Design review of a minibinder against an integron-associated effector binding protein

A phenylalanine at the start of a target helix is the landmark of this site, flanked by an isoleucine and a proline in loops, with several lysines and arginines further along. The target is an integron-associated effector binding protein domain-containing protein from Eubacteriales, possibly just one domain of it. All structures and binding effects here are computational predictions, with no experimental measurements behind them.

Target sequence: MMFVEKNSTEIIVIDREIKVVGLSLQKSGLPISFASLGKLWDIYGETYRGSVKNAETPVVEYAVCLNKTPDYIAGCGVTEIDKVEKDCLSFIIPLGKYIKDTFNAETFEQLTGEVRGKRNVKAWAKKNKVNINGQFTIEVYPREDFEKGNFQMYTLTPVKE

Starting binder, 63 residues: MSNDEANEEFMRRIREAVKESEEAAEELMDEIEEFARSEFSELDAAFLIWLLENVKDAELSDQ

Here is the predicted structure of the unmutated complex.
Amino acid sequence: MMFVEKNSTEIIVIDREIKVVGLSLQKSGLPISFASLGKLWDIYGETYRGSVKNAETPVVEYAVCLNKTPDYIAGCGVTEIDKVEKDCLSFIIPLGKYIKDTFNAETFEQLTGEVRGKRNVKAWAKKNKVNINGQFTIEVYPREDFEKGNFQMYTLTPVKE
Amino acid sequence: MSNDEANEEFMRRIREAVKESEEAAEELMDEIEEFARSEFSELDAAFLIWLLENVKDAELSDQ
Repeated sequence: MMFVEKNSTEIIVIDREIKVVGLSLQKSGLPISFASLGKLWDIYGETYRGSVKNAETPVVEYAVCLNKTPDYIAGCGVTEIDKVEKDCLSFIIPLGKYIKDTFNAETFEQLTGEVRGKRNVKAWAKKNKVNINGQFTIEVYPREDFEKGNFQMYTLTPVKE
Repeated sequence: MSNDEANEEFMRRIREAVKESEEAAEELMDEIEEFARSEFSELDAAFLIWLLENVKDAELSDQ
């Protein structure tokens, strides 16, 4: 039996913009379903990973959950946003305060399954009297850690000031 | 209704709900949740409801 163990929840400050380019679920033509998230990452991995223009080093992969659209973007951090492919979108993660929620798992599949289930970040924010900016949520995957067999990821939920 | 048709209808209803006043949007979102539970598997319905919650979060934070 495998489970994702949450390490910590904390407020952090991101002191720079983080530019993301990635494949959009809605633009992919995939049905809007749970299985399609895995397929989206597979398509990203086969088509874009390693060939995204201006990808940051070391590579960090991001999911951007655009809540109002709604949409899910699977991509990576870039040093500069340039021409964006037809099925891709760009997003700029603004600097500011975020609720960082860290997860560890025994497998990558375990992380992706548990992270998108019910989340208690809203409960944590209510208990700690923190106002969430509900416009987006970020999933962060530091690929260096995954290549070393350390399956840690975290989510970033923006704080409303 | 086919799975593709249900998927398109879910997204259509979300777009409609976003255009409404707060009170009307809540009623539409309750109906959208029930639609998801009735037309999709348990796993897919849970995912779609998660997306619906994201839309709700965005609408509330616009206030």

The binder's third helix runs from target F34, past C65 and the N67–P70 loop, to G134 and Q135, while its first helix touches target I32 and P70. Each step modifies the baseline, the best design so far. Residues belong to the binder unless marked as the target's.

Step 1 tries D57→F, replacing a third-helix aspartate that forms a salt bridge with target K122. The modelled interaction gets much weaker, and no reliable pose emerges. A phenyl ring cannot pair with lysine, so losing the charge is a plausible cause.

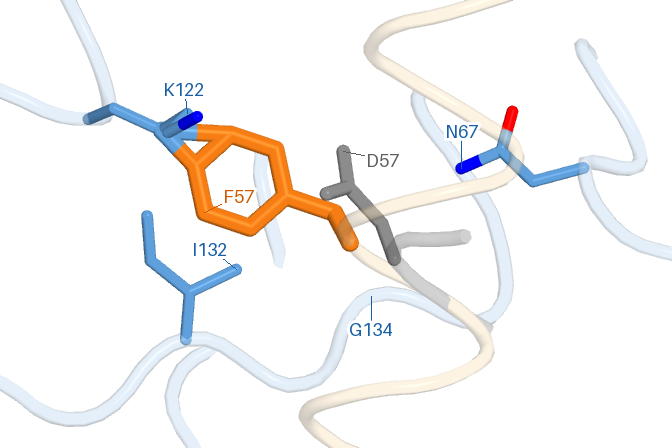
D57→F beside target N67, K122 and G134, with the old side chain gray, the new one orange and target residues blue. In every panel, a dashed line is a polar contact in that particular model; the discussion ignores those that don't recur across predictions.

Step 2 makes L48→M, where the third-helix leucine rests against target I32. Predicted affinity is about the same, and the leucine stays. Methionine keeps the contact, suggesting that either hydrophobic side chain serves, and W50 gains a hydrogen bond to the backbone of target R116.

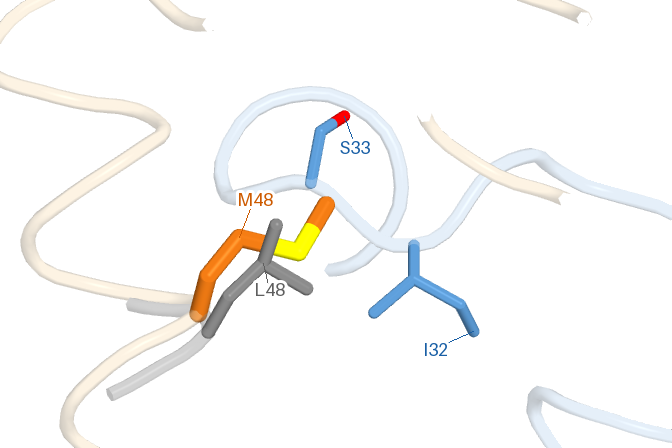
L48→M with target I32 and S33.

In step 3, V55→F replaces a valine that lies against target P70 and shares a backbone hydrogen bond with target N67. The change is expected to hurt badly, leaving the binder's placement uncertain. With the backbones this close, there is probably too little room for a ring.

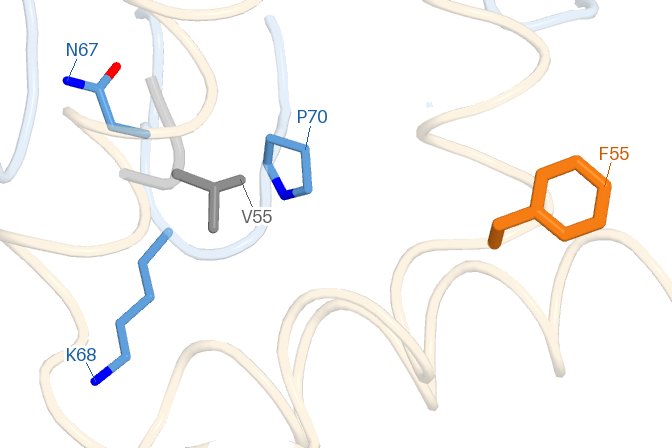
V55→F with target N67, K68 and P70.

Step 4 combines E53→W/S61→W on the third helix. E53 pairs with target K122, and S61 touches target N133 and G134 and hydrogen-bonds with target G134, Q135 and K160. Predicted affinity is far lower, with no dependable pose. Either the lost salt bridge or the added bulk could be responsible.

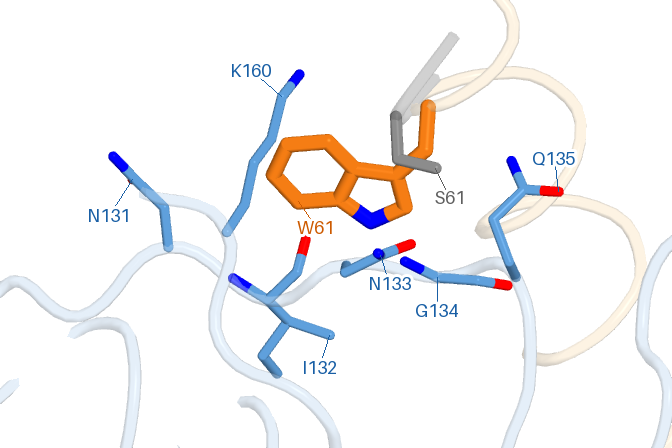
S61→W with target N133, G134, Q135 and K160.

Step 5 is F10→G, at a first-helix position with no steady target contact. The modelled interaction gets much stronger, and this becomes the baseline. Glycine makes no contact either, but R15 now hydrogen-bonds to the backbone of target K68 and W50 meets target F34. N7 and L48 stop packing against target I32, and F47 leaves target L37. Removing the ring may let the helices settle differently, though the contacts do not explain so large a gain.

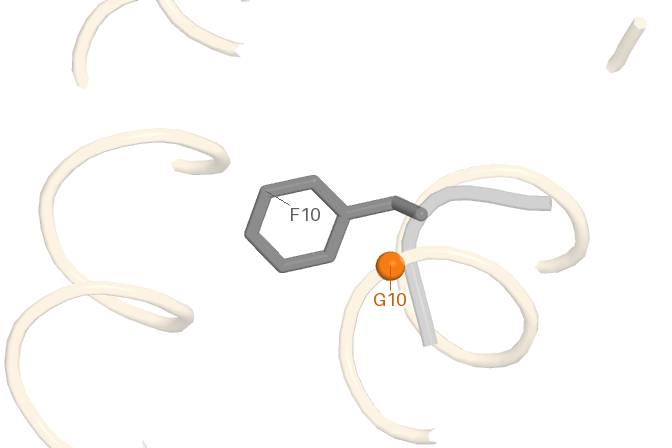
F10→G, with no target residue near enough to draw.

Step 6 pairs E26→Y/S61→D. E26, on the second helix, has no lasting target contact, while S61 bonds to the backbone of target G134. Predicted affinity holds level, so neither is kept. Y26 stays off the interface, while D61 touches target G134, hydrogen-bonds to target Q135 and pairs with target K160. E59 reaches target K68, but R37 sits near the like-charged target R119, which may offset the gains.

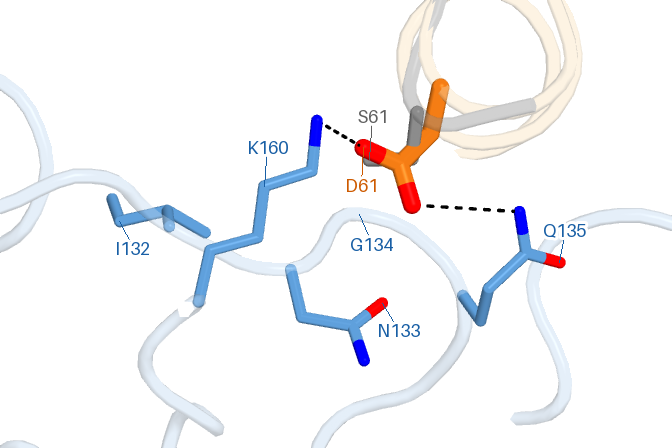
S61→D with target G134, Q135 and K160.

Step 7 brings R15→K/E53→K/A58→F. R15 bonds to the backbone of target K68 and E53 pairs with target K122. A58 nestles against target N67, K68 and Q135, its backbone bonding to target G134 and Q135. The set is expected to hurt severely and yields no trustworthy pose. Charge reversal and crowding at the alanine are both plausible, but cannot be separated.

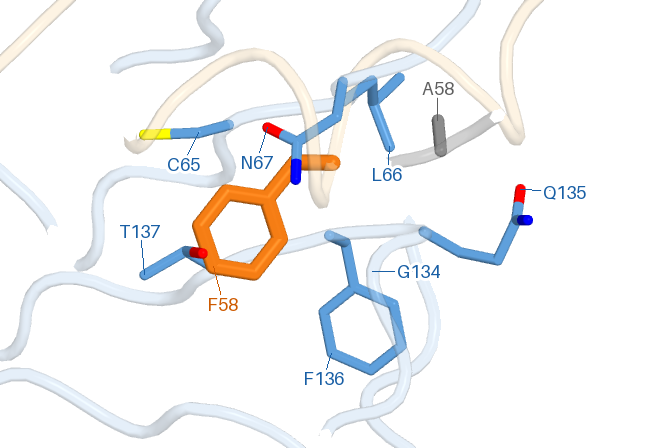
A58→F with target N67, G134 and Q135.

Step 8 tests N3→G, near the start of the first helix and without steady target contact. Predicted affinity is lower, and the change is dropped. Glycine also stays clear of the target, and E59 gains contact with target K68, so the contacts leave the decline unexplained.

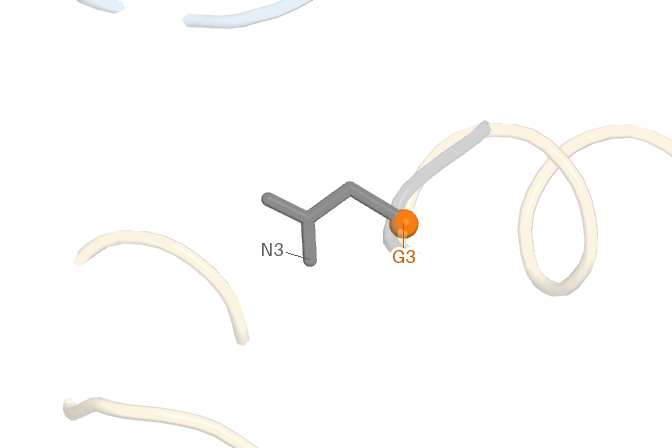
N3→G, with no target residue in drawing range.

Step 9 applies N54→Y/S61→H. N54 touches target N67 and hydrogen-bonds to target K118, while S61 bonds to the backbone of target G134. The modelled interaction weakens sharply, and the pose cannot be established. Both positions trade a small polar side chain for a ring, and either may fit poorly.

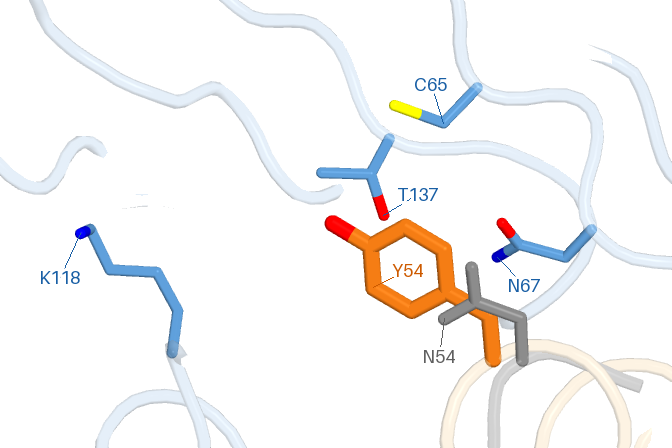
N54→Y with target C65, N67 and K118.

Step 10 joins N7→L/L43→K/S61→D. N7 and S61 bond to the backbones of target I32 and G134 respectively, and L43 lies on target F34. Predicted affinity is higher, and all three enter the baseline. L7 packs against target I32, a natural hydrophobic match, and K43 still touches target F34. D61 again engages target G134, Q135 and K160. N3 now bonds to the backbone of target I32, and F47 regains target L37. No single change can take the credit.

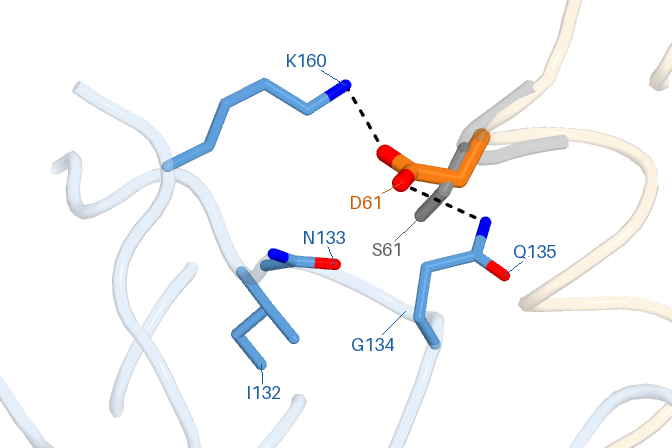
S61→D among target N133, G134, Q135 and K160.

Step 11 tries K43→D/D61→N, altering the contact with target F34 and the residue paired with target K160. The modelled interaction is essentially unchanged, and the baseline stands. D43 keeps touching target F34 and bonds to its backbone, while A46 and W50 gain contacts with target F34 and L37 respectively. N61 exchanges the salt bridge and the bond to target Q135 for hydrogen bonds with target G134 and K160, perhaps an even trade.

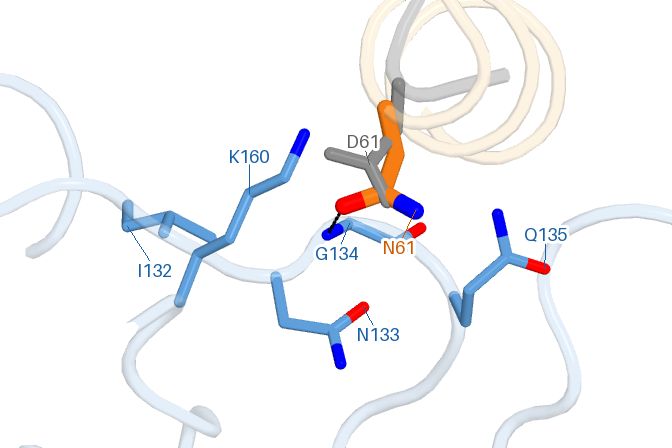
D61→N with target N133, G134 and K160.

Step 12 makes D61→S alone, removing the side chain that engages target Q135 and K160. Predicted affinity barely moves, and D61 stays. Serine bonds to the backbone of target G134, and its own backbone bonds to target K160. The salt bridge appears dispensable, so the gain in step 10 probably owes more to position 7, position 43 or both.

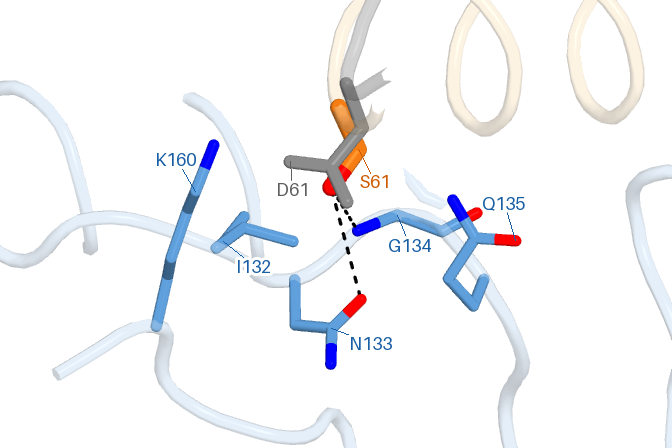
D61→S with target G134, Q135 and K160.

Step 13 is N54→H, where the asparagine touches target N67. This is expected to hurt and is set aside. Histidine keeps that contact, K43 pairs with target E109 and D57 packs against target K122, but A58 loses its packing on target Q135. A ring here may displace the end of the helix, which would also fit the tyrosine result in step 9.

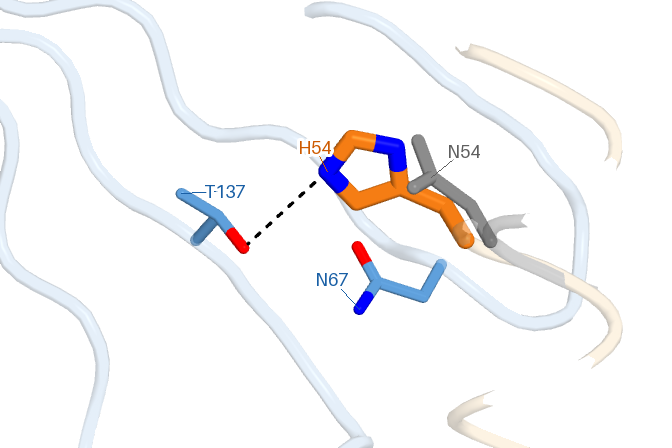
N54→H with target N67 and T137.

Step 14 combines R15→Y/E33→R/D44→S. R15 bonds to the backbone of target K68, E33 on the second helix pairs with target R119, and D44 touches target S33 and bonds to the backbone of target F34. Predicted affinity falls steeply, with no credible pose. Setting arginine opposite arginine may repel, but polar contacts on the other two helices are altered too.

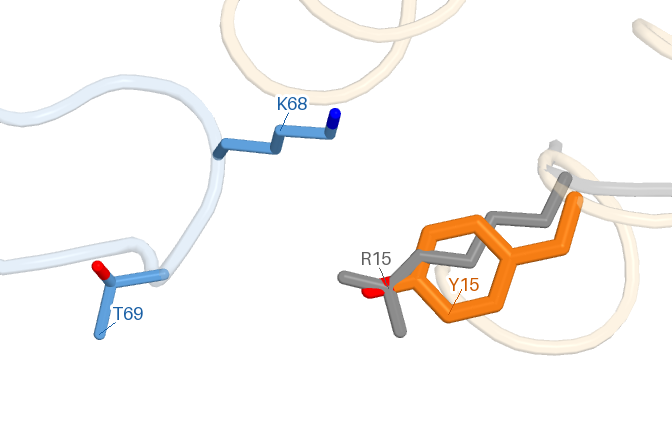
R15→Y with target K68 and T69.

In step 15, F47→M/D57→K replaces the ring lying among target I32, S33, F34 and L37, along with an acidic partner of target K122. The modelled interaction is far weaker, and the binding position is unresolved. As in step 1, losing D57 may be enough, so methionine's own effect remains unknown.

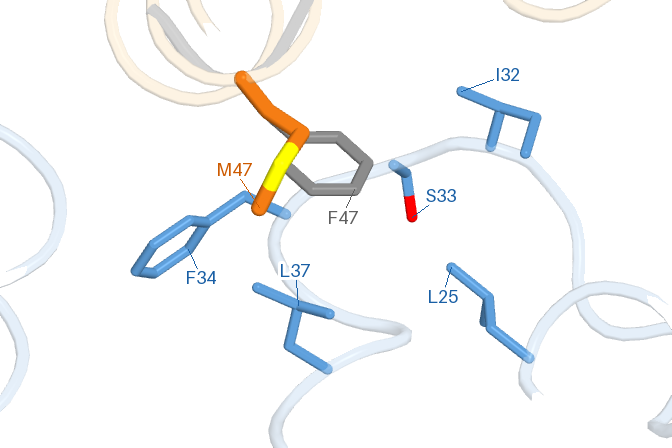
F47→M with target L25, I32, F34 and L37.

Step 16 makes N3→G/D4→K. Both old residues hydrogen-bond to the backbone of target I32, and D4 also packs against it. The pair is expected to help and joins the baseline. G3 and K4 only graze target I32, so the contacts do not account for the gain. N3→G alone lowered predicted affinity on an earlier baseline, which suggests that the lysine or the altered context matters.

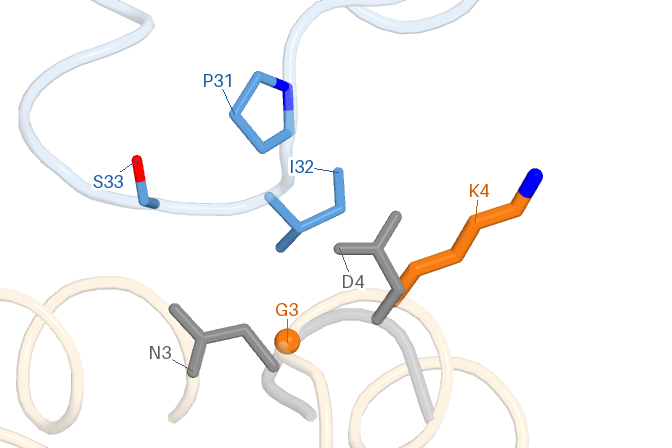
N3→G/D4→K with target P31, I32 and S33.

Step 17 tests L52→V, a third-helix position without persistent target contact. Predicted affinity is much the same, and leucine is retained. Valine makes no contact either, and E59 loses its touch on target K68 at no apparent cost.

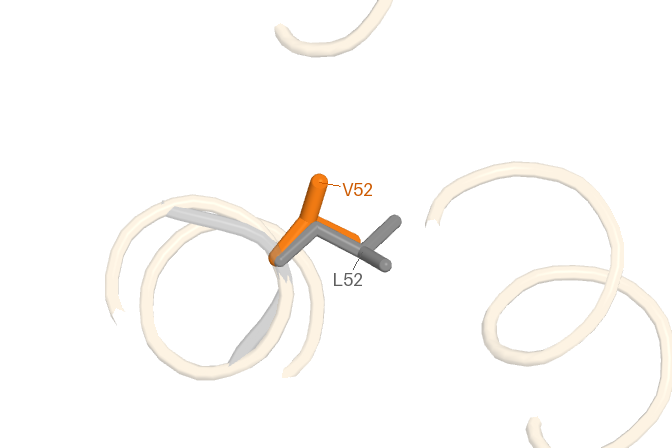
L52→V, with no target residue close enough to show.

Step 18 applies L7→M/R15→Q/E53→K. L7 lies against target I32 and P70, R15 bonds to the backbone of target K68, and E53 pairs with target R119 and K122. The modelled interaction gets much weaker. M7 keeps its contacts, but Q15 and K53 hold none. K43 and D44 let go of target F34, although D44, F47 and D61 find new contacts with target S33, L25 and G134 respectively. Reversing the charge at 53 is a likely contributor, though it is not isolated.

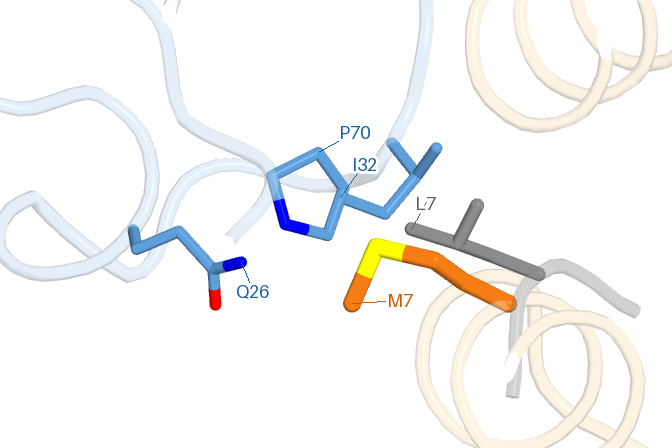
L7→M with target Q26, I32 and P70.

Step 19 makes I32→L on the binder's own second helix, where it has no steady target contact. No real effect on binding is predicted, and the isoleucine stays. Leucine likewise sits away from the target, as might be expected of so conservative a swap.

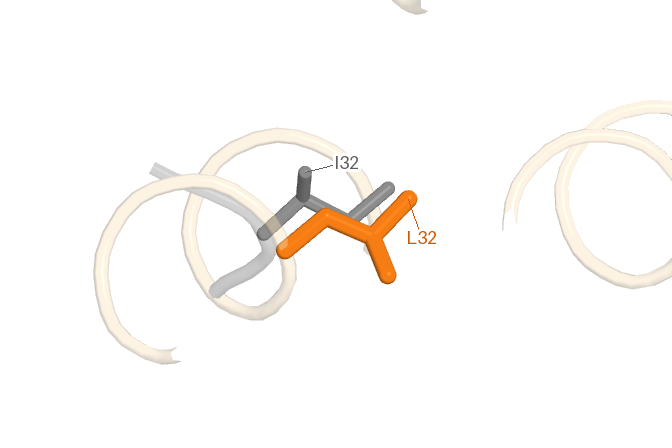
Binder I32→L, with no target residue near enough to appear.

The best design comes from step 16 and carries N3→G/D4→K/N7→L/F10→G/L43→K/S61→D. Its predicted affinity is far higher than the starting binder's, and its interface is modelled with confidence.

Final sequence: MSGKEALEEGMRRIREAVKESEEAAEELMDEIEEFARSEFSEKDAAFLIWLLENVKDAELDDQ

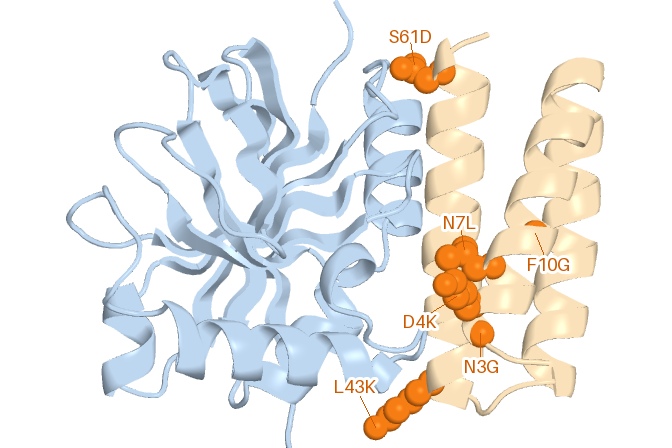
The whole final complex, with the target pale blue, the binder pale orange and side chains that differ from the start as orange spheres.

The predictions favor a binder that covers the target's hydrophobic patches and offers acids to its basic residues. F47 lies among target I32, F34 and L37, W50 meets target C65, Y72 and R116, and L7, M11, L51 and V55 gather around target P70. E33, E53 and D57 pair with target R119 or K122, and D62 with target K68. Every variant that removes E33, E53 or D57 is predicted to bind far more weakly, though only D57 is changed alone. R15 and D44 supply hydrogen bonds to the target backbone and look worth keeping, on evidence from combined changes only.

Near the target's N67 and G134 loops, the predictions favor compact side chains: asparagine at 54, valine at 55, alanine at 58, and serine, aspartate or asparagine at 61. Rings at these positions are best avoided, most clearly at 54 and 55, as are new positive charges facing target R119 and K122. Positions 32, 48 and 52 tolerate conservative swaps. Glycine is strongly favored over phenylalanine at 10, so residues outside the interface also deserve attention.